# Design review of a nanobody against BioM

The site on BioM, the ATP-binding protein of a biotin transporter, posed a problem of mixed chemistry. Aliphatic and aromatic side chains lay among basic residues, glutamines and loop backbone. A binder had to cover the nonpolar surface without stranding polar groups that would otherwise bond to water.

Target sequence: MPLIDARNITYAPDGVPVLTDVTLRSDARRIGIVGRNGSGKTSLARVLAGLIVPDSGEVRIAGAAVGTERKAALSAVGILFQNPDHQIIFPTVEEEIAFGLGQMGLAEAEVRAGVQAVLDRFGKTHWAKAAIHRLSQGQRQLVCLMSVLAMRPQVILLDEPFAGLDIPTSMHLSRVLADVDAALIQITHDPAMVAGYDHVLWLDGGTVTAQGAPQEVLSAFEARMTELGAGDDLSDLAG

Starting nanobody sequence: DVQLQASGGGSVQAGGSLRLSCVASQNISFFIVVGWYRQVPGSQRERVALIGDDLLEYAGSVEGRFTISRDNAKNSIYLQMNNLKPEDSAVYYCRANFKESYWGQGTQVTVSS

The predicted pose of the binder on its target:
């Protein structure tokens, strides 16, 4: 069974098609999902993370049926969202990191040790009592990343995690992510972010337009984006 | 996609009671934590009460007066608000969380002195 095993995913909330017959099966450790805004890539990420149950198809991540097995989904797959405020529940850094560990069924002492370990790993032990609302967006994103990593998931989904961050902060988080043991699935509209990855899936209109080697898929994606940009420029001349 | 619909707000005199309800479009037993928040215009949204499998928390300003509960069979979250004070006036939002949060649209509570 491959690490990522999503088969024939269809999702049409209120009858409006968002994903149609999407399959992603891979053992790759670095996977990119590219597409325009509105292509369905955020919905696909949520299906893979177990946040959305599709209308049909099956999803297993690291052997776990993520849409039906809450505890297994917590340990199999983590997700880092574009806006950290979508994930943050608790007011302090230590509370936010501790919550996920506690939900995995760890004893209180193990939870405290896990919180300390991840804070030590990032040189941020002085953040433990800090109020999250007083942190910058980049610092809050790092708190979210630490919370995900503390649970040691086998796969991490990245839903445009660097949007809205300044360049130094984005570079720092990218270096952290390059060193993680987990497999990464990065959802992005920017092909440069996944150019060095192992497998790329191009999603358009809720369907898989292509997938495979990054060089081939990204070249086709960039050519199509260039074609659309050229056409849009000409059509605007009439107004 | 998960939708939350909050209701039960209204106007009441100080000392009165209201019961807020929030109905989810999906099974709320799947969420790790559910709860209520409130917001006065121009202020940050503040946590009022949270409930989860091993979690029950209240803001200090409402402890002893408010009670959060949930009914998994009805996919509903409730906030019983007793002995209401003018400072409890706000828009109340329900929230459900599993890896990310879903928010209700809010219901207005107005407490007159």
């Amino acid at each position: 069974m491959p690490l990522i095993d999503a088969r024939n995913i269809t999702y049409a909330p209120d009858g409006v098609p968002v994903l149609t017959d999407v399959t992603l099966r891979s053992d790759a450790r670095r996977i990119g999902i590219v597409g325009r805004n509105g292509s369905g890539k955020t919905s696909l990420a949520r299906v893979l993370a177990g946040l959305i149950v599709p209308d049909s198809g099956e999803v297993r991540i690291a052997g776990a049926a993520v849409g039906t097995e809450r505890k297994a989904a917590l340990s199999a797959v983590g997700i880092l969202f574009q806006n950290p405020d979508h994930q943050i529940i608790f007011p302090t850094v230590e509370e936010e990191i501790a919550f996920g560990l506690g939900q995995m069924g760890l004893a209180e002492a193990e939870v405290r040790a896990g919180v300390q370990a991840v804070l030590d790993r990032f040189g941020k032990t002085h953040w433990a009592k800090a109020a999250i609302h007083r942190l910058s967006q980049g610092q809050r994103q790092l708190v979210c990343l630490m919370s995900v990593l503390a649970m040691r998931p086998q796969v991490i989904l990245l839903d445009e995690p660097f949007a809205g961050l300044d360049i130094p902060t984005s570079m720092h988080l990218s270096r952290v992510l390059a060193d993680v043991d987990a497999a990464l699935i990065q959802i992005t509209h920017d092909p440069a972010m996944v150019a060095g990855y192992d497998h790329v899936l191009w999603l358009d209109g809720g369907t898989v337009t292509a997938q495979g080697a990054p060089q081939e898929v990204l070249s086709a994606f960039e050519a199509r984006m260039t074609e659309l940009g050229a056409g849009d420029d000409l059509s605007d001349l009439a107004g | 996609d998960v939708q939350l619909q909050a209701s039960g707000g209204g106007s009441v005199q100080a000392g009165g009671s209201l019961r807020l309800s929030c109905v989810a479009s999906q099974n709320i037993s799947f969420f790790i934590v559910v709860g209520w928040y409130r917001q006065v215009p121009g202020s940050q949204r503040e946590r009022v009460a949270l409930i989860g499998d091993d979690l029950l928390e209240y803001a200090g300003s409402v402890e002893g007066r408010f009670t959060i509960s949930r009914d998994n069979a009805k996919n509903s979250i409730y906030l019983q608000m007793n002995n209401l004070k003018p400072e409890d006036s706000a828009v109340y939002y329900c929230r459900a969380n599993f890896k990310e949060s879903y928010w209700g649209q809010g219901t207005q509570v107005t407490v007159s002195s």

All structures and changes in binding described here came from computation, not experiment. Residues are numbered sequentially along each chain rather than by an antibody scheme. Each candidate was made from the baseline, meaning the best design up to that point. The first baseline was the starting nanobody, which could not be placed reliably on the target.

1. Mutating isoleucine 32 to leucine and phenylalanine 98 to tyrosine improved predicted binding. A defined complex emerged, with Leu32 in CDR1 against the target's Arg70, Leu74, Phe99 and Gln103, and Tyr98 in CDR3 against its Leu51 and Leu74. Both plausibly suited this largely nonpolar patch, though their contributions could not be separated. The pair was carried forward.

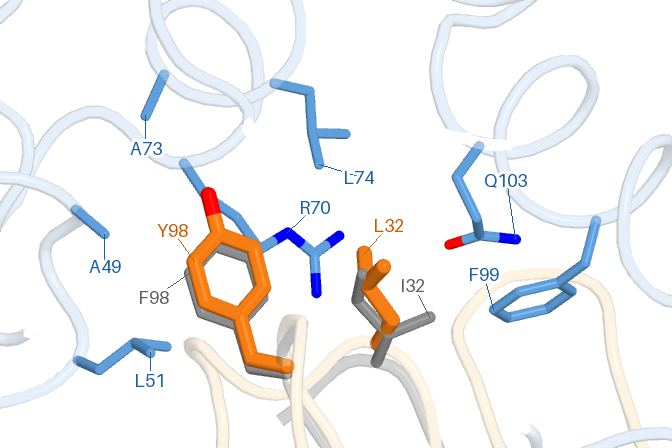
Phenylalanine 98 to tyrosine and isoleucine 32 to leucine near target Leu51, Leu74 and Phe99, with old side chains gray, new ones orange and target residues blue. Throughout, dashed lines are the polar contacts of just the one model drawn; the text goes by what most predictions agree on, which may be fewer bonds.

2. Leucine 32 to serine, serine 101 to glycine and tyrosine 102 to leucine had a strongly negative predicted effect. No reliable binding mode remained. Serine probably could not replace leucine against target Leu74 and Phe99, and glycine may have loosened the backbone that had hydrogen-bonded to target His86.

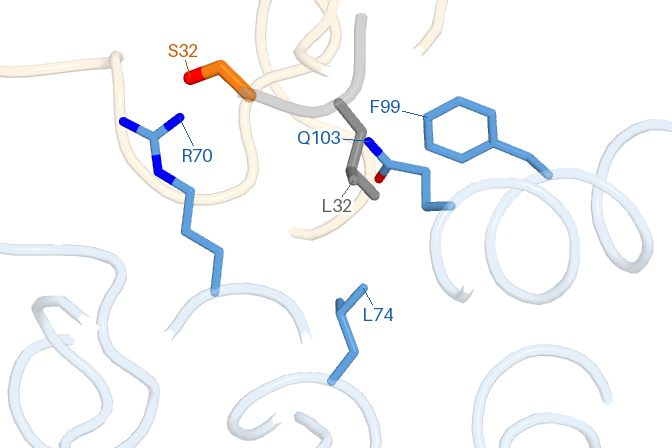
Leucine 32 to serine, with target Arg70, Leu74, Phe99 and Gln103.

3. With phenylalanine 30 to tryptophan, aspartate 53 to leucine, tyrosine 98 to histidine and tyrosine 102 to lysine, predicted binding was greatly reduced. The nanobody's placement became uncertain. In the baseline, Phe30 had rested on target Gly67, Thr68 and Arg70, while Asp53 formed a salt bridge with that arginine. Leucine could not supply the charge, one of several possible causes.

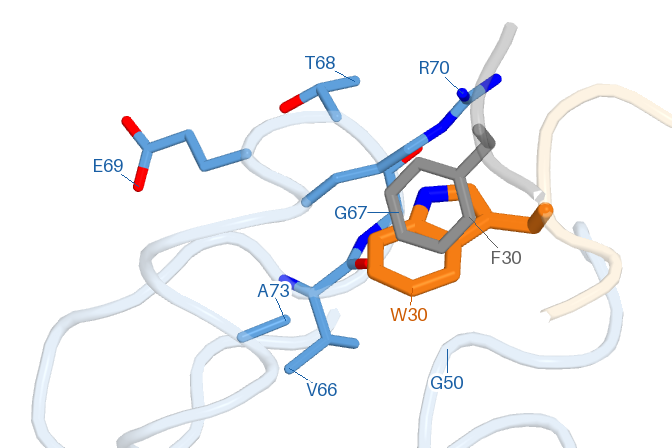
Phenylalanine 30 to tryptophan beside target Gly67, Thr68 and Arg70.

4. Leucine 32 to phenylalanine, aspartate 53 to tryptophan and tyrosine 98 to glutamine were expected to hurt badly. The candidate gave no dependable complex. It lacked the acid that had paired with target Arg70, and two side chains that had covered target Leu74 were reshaped, so both charge and fit may have suffered.

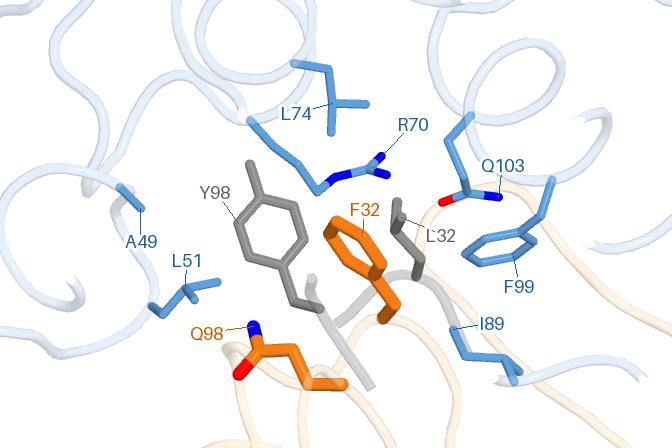
Tyrosine 98 to glutamine and leucine 32 to phenylalanine near target Leu51, Leu74 and Phe99.

5. Phenylalanine 30 to leucine and leucine 32 to methionine reduced predicted binding. Leu30 only grazed the surface around target Gly67, and Met32 kept target Phe99 and Gln103 but lost Arg70 and Leu74. New contacts, from binder Gln26 to the backbone of target Val53 and from binder Leu55 to target Phe99, apparently did not compensate.

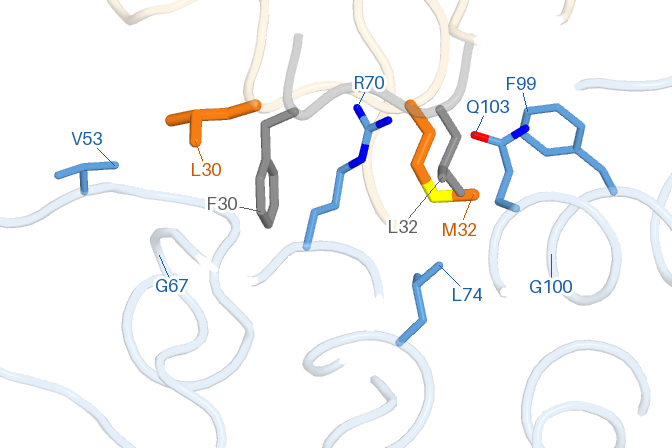
Leucine 32 to methionine and phenylalanine 30 to leucine, with target Gly67, Arg70 and Phe99.

6. For glutamine 26 to methionine, leucine 32 to glutamine and lysine 99 to methionine, the predicted effect was negative. The complex could no longer be modelled with confidence. Binder Lys99 had donated hydrogen bonds to the backbone of target Ala49 and Val77, which methionine's side chain could not do. A polar amide at binder position 32 may have added to the cost.

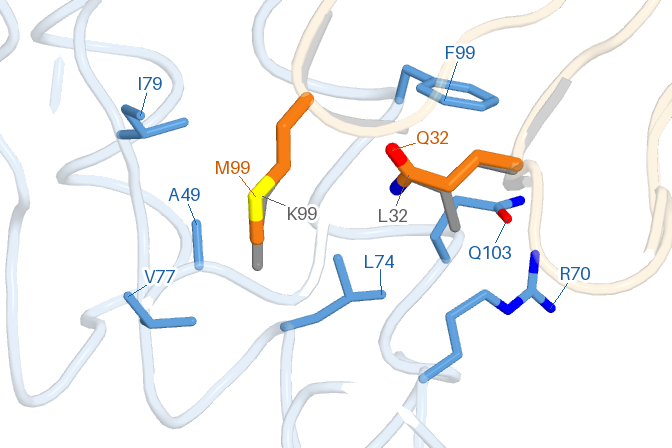
Lysine 99 to methionine and leucine 32 to glutamine near target Ala49, Leu74 and Val77.

7. Glutamate 57 to glutamine, asparagine 97 to histidine and lysine 99 to arginine greatly improved predicted binding. Arg99 kept the hydrogen bonds to the backbone of target Ala49 and Val77, added one to Ala73, and lay against Leu51, Val77, Ile79 and Phe81. Its broad guanidinium group probably reached carbonyls that lysine could not span. His97 contacted target Gln87 as well as Ile89, and Gln57 brushed target Phe90. All three mutations entered the baseline.

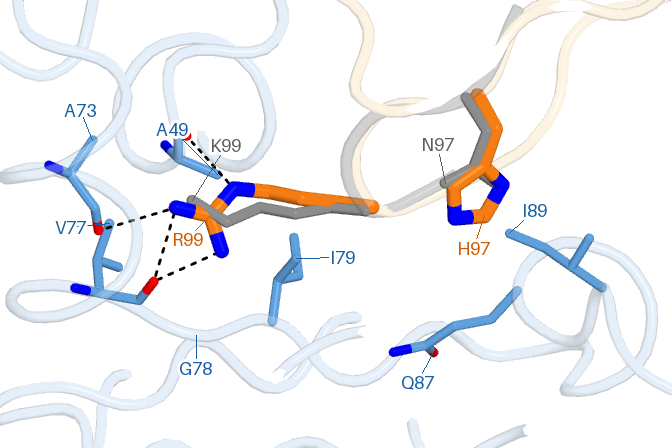
Lysine 99 to arginine and asparagine 97 to histidine among target Ala49, Ala73, Val77, Gln87 and Ile89.

8. Aspartate 54 to asparagine, leucine 55 to isoleucine and glutamine 57 to glutamate left predicted binding essentially unchanged. Ile55 sat more firmly on target Phe99, while Asn54 and Glu57 made only glancing contacts. Because position 57 reverted without evident cost, the previous gain more likely came from CDR3. The baseline was retained.

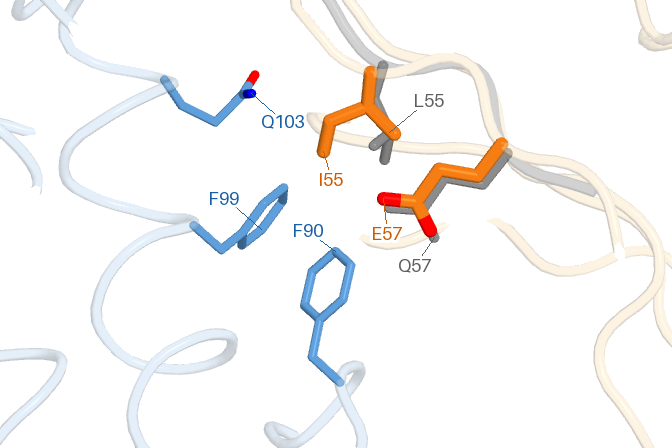
Leucine 55 to isoleucine and glutamine 57 to glutamate beside target Phe90, Phe99 and Gln103.

9. Serine 29 to alanine, aspartate 53 to tyrosine and tyrosine 102 to leucine were expected to hurt. Target Arg70 lost its salt bridge to binder Asp53, its hydrogen bonds with the backbone of binder residues 29 and 31, and its packing against binder Tyr98. The neutral Tyr53 made only light contacts, which seemed too little to replace that network.

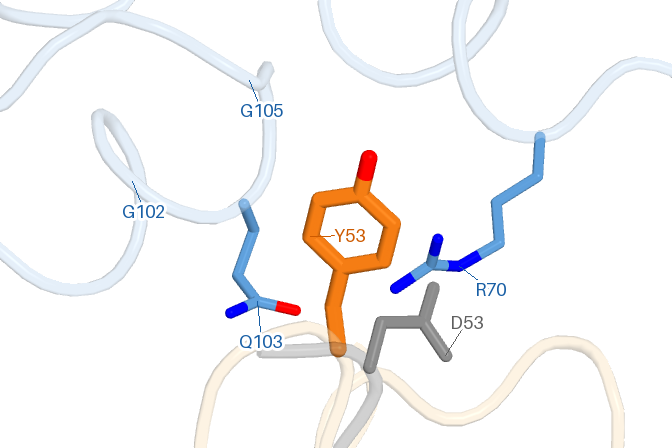
Aspartate 53 to tyrosine near target Arg70, Gly102 and Gln103.

10. Serine 29 to aspartate, aspartate 54 to glycine, leucine 55 to isoleucine and glutamate 100 to lysine had a positive predicted effect. Ile55 settled on target Phe99, and Lys100 added target Leu51 to the existing contacts with Phe81 and His86. However, a salt bridge with target Arg46 gave way to neighboring like charges, binder Asp1 and residue 29 lost backbone hydrogen bonds, and binder Phe30 left target Gly67 and Thr68. The contacts did not readily explain the gain. This candidate became the baseline.

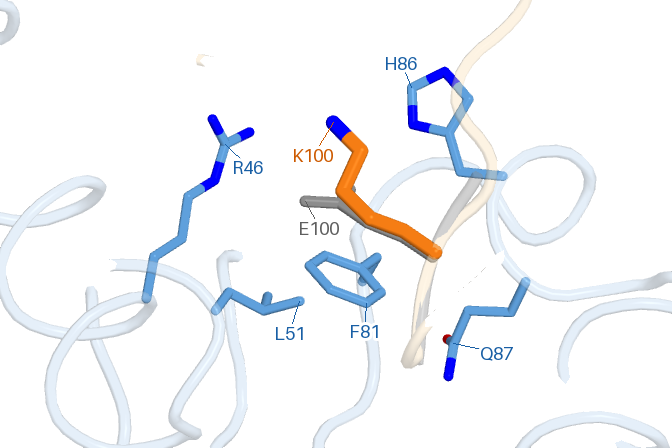
Glutamate 100 to lysine, with target Arg46, Leu51, Phe81 and His86.

11. After isoleucine 55 to leucine, tyrosine 98 to tryptophan, lysine 100 to threonine and serine 101 to glycine, predicted binding was sharply reduced. Leu55 lay on target Phe90 instead of Phe99. Yet Trp98 and Thr100 gained hydrogen bonds to the backbone of target Gly50 and His86, respectively, and Gly101 kept its backbone bond. These seemingly favorable contacts left the loss unexplained.

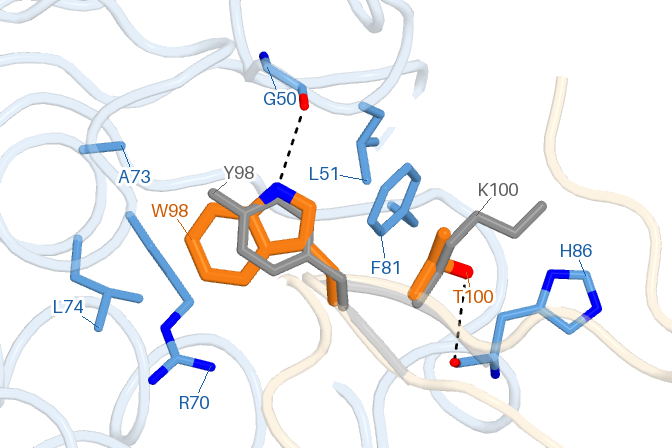
Tyrosine 98 to tryptophan and lysine 100 to threonine near target Gly50, Leu51 and His86.

12. Aspartate 53 to glutamate, tyrosine 98 to isoleucine, arginine 99 to serine and serine 101 to threonine greatly reduced predicted binding. No convincing arrangement on the target was found. Serine was probably too short for the backbone groups that Arg99 had reached. Glutamate preserved the charge of Asp53, by then paired with target Lys71, but lengthened the side chain.

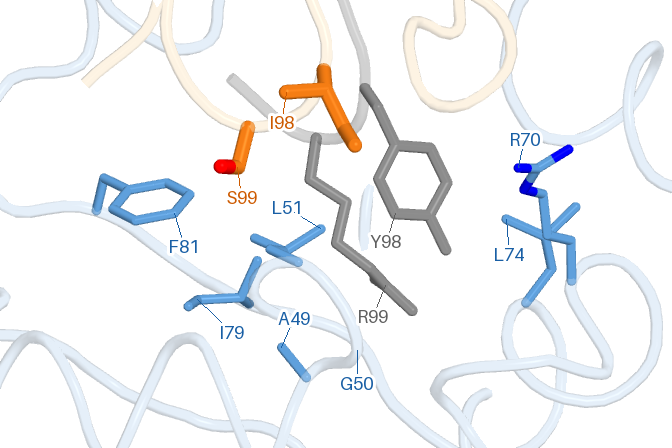
Arginine 99 to serine and tyrosine 98 to isoleucine beside target Ala49, Leu51, Leu74 and Ile79.

13. Isoleucine 55 to valine and arginine 99 to leucine had a negative predicted effect. Leu99 kept nonpolar contact with target Leu51 and Ile79 but made none of arginine's hydrogen bonds, and the shorter Val55 scarcely reached target Phe99. Nonpolar packing may have helped preserve the complex without making up for those losses.

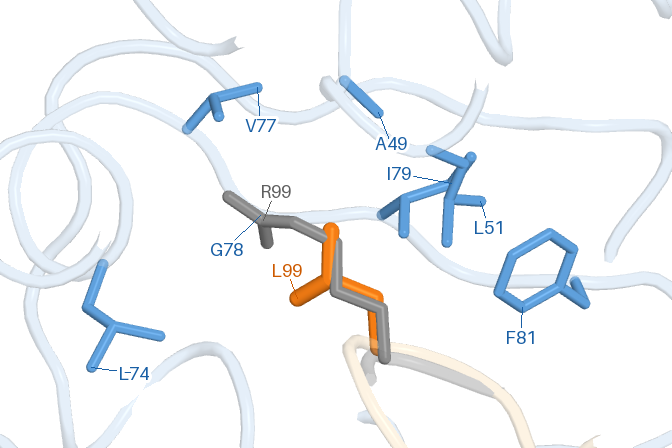
Arginine 99 to leucine among target Ala49, Leu51, Val77 and Ile79.

14. Valine 33 to leucine, tyrosine 98 to proline and arginine 99 to histidine were expected to hurt severely. The binding mode became unresolved. Proline may have distorted CDR3, histidine lacked arginine's reach, and leucine may have crowded the spot where Val33 had met target Ile89 and Phe99.

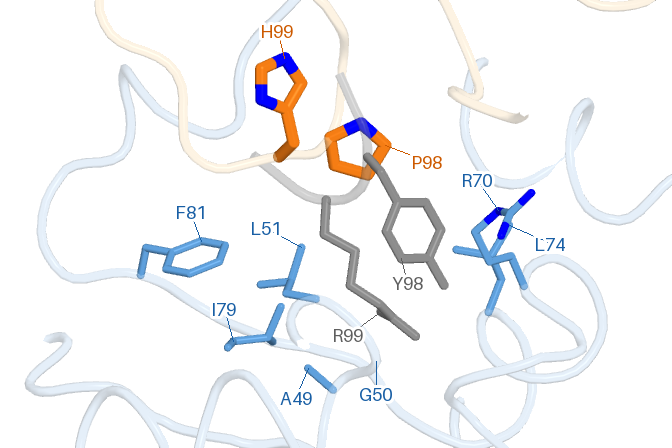
Arginine 99 to histidine and tyrosine 98 to proline, laid onto the baseline pose near target Ala49, Leu51 and Leu74.

15. With leucine 32 to phenylalanine and arginine 99 to threonine, the predicted effect was strongly negative. The nanobody had no trustworthy placement. A rigid ring may have fitted poorly between target Leu74 and Phe99, and threonine was unlikely to bridge the backbone of target Ala49, Ala73 and Val77.

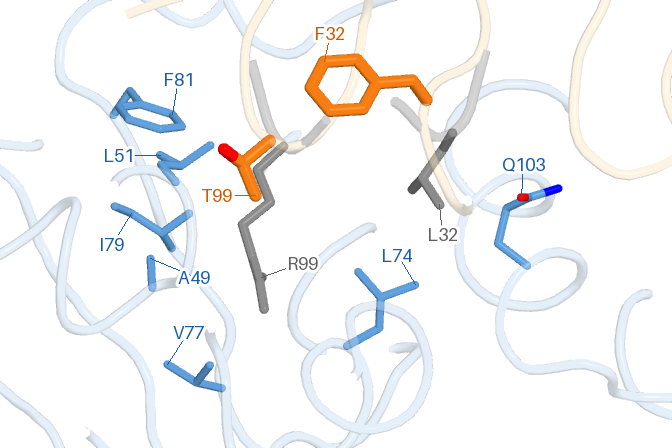
Arginine 99 to threonine and leucine 32 to phenylalanine, superimposed on the baseline pose with target Ala49, Val77 and Phe99.

16. Phenylalanine 30 to methionine, leucine 50 to alanine and tyrosine 98 to asparagine reduced predicted binding by a wide margin. Ala50 no longer reached target Phe90, and Asn98 kept target Leu51 but lost Arg70 and Leu74. Binder Arg99 also lost some packing and its bond to target Ala73, suggesting that it depended on nearby side chains. A new salt bridge from binder Asp1 to target Arg46 did not rescue the candidate.

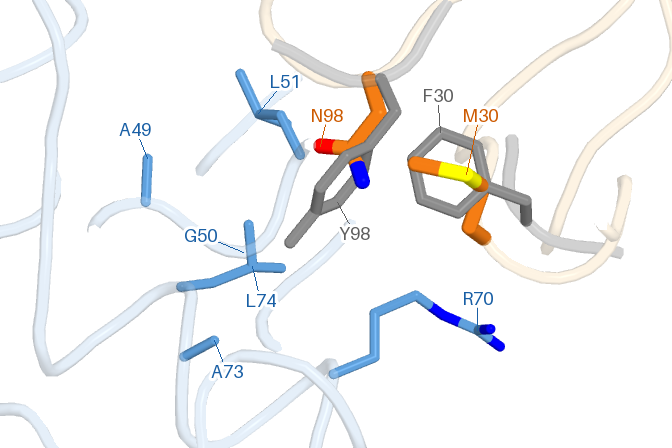
Tyrosine 98 to asparagine and phenylalanine 30 to methionine near target Leu51, Arg70 and Leu74.

17. Phenylalanine 30 to tyrosine, leucine 50 to lysine, tyrosine 98 to aspartate and serine 101 to isoleucine had a large negative predicted effect. No reliable complex resulted. Charged side chains replaced those that had covered target Phe90, Leu51 and Leu74, where shedding their water would probably have been costly.

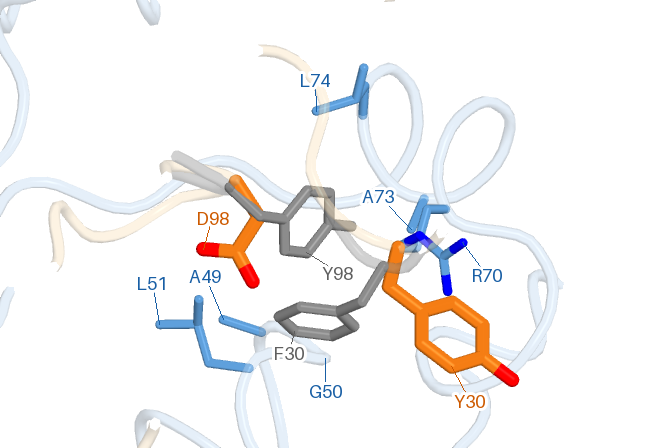
Tyrosine 98 to aspartate and phenylalanine 30 to tyrosine, overlaid on the baseline pose beside target Leu51, Arg70 and Leu74.

Candidate 10 was the best design overall, combining the mutations of candidates 1, 7 and 10. Its predicted binding was greatly improved over the start, although its interface was modelled with only moderate confidence.

Final sequence: DVQLQASGGGSVQAGGSLRLSCVASQNIDFFLVVGWYRQVPGSQRERVALIGDGILQYAGSVEGRFTISRDNAKNSIYLQMNNLKPEDSAVYYCRAHYRKSYWGQGTQVTVSS

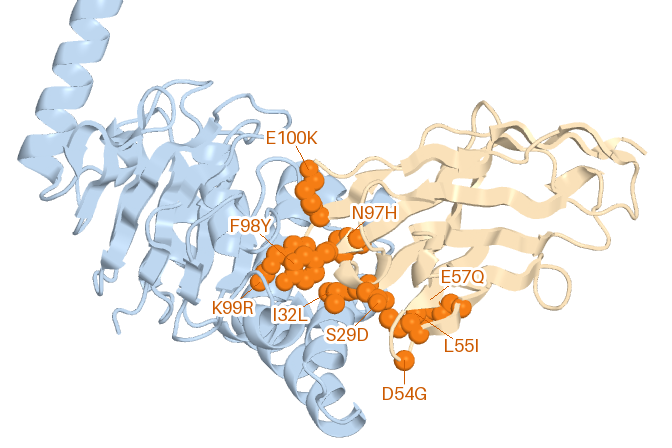
The whole final complex, with the target pale blue, the binder pale orange and side chains that differ from the start as orange spheres.

The predictions favored an interface built around CDR3. Arginine suited binder position 99, reaching past nonpolar residues to hydrogen-bond with the backbone of target Ala49, Ala73 and Val77. Beside it, tyrosine was favored at 98, covering target Leu51, Arg70 and Leu74. Binder His97 and Lys100 added packing, while Arg95 and Ser101 bonded to the backbone of target Ile88 and His86. Elsewhere, the favored binder used aliphatic side chains (Leu32, Val33, Leu50 and Ile55) against target Leu74, Ile89, Phe90 and Phe99, and aspartate at 53 near target Arg70 or Lys71.

The predictions disfavored short side chains or ones without hydrogen-bond donors at binder position 99, polar or aromatic residues at 32, replacement of Tyr98 or Leu50, and loss of the acid at 53. Extra hydrogen bonds alone did not ensure better predicted binding. Because every candidate carried several mutations, each of these preferences remained an inference.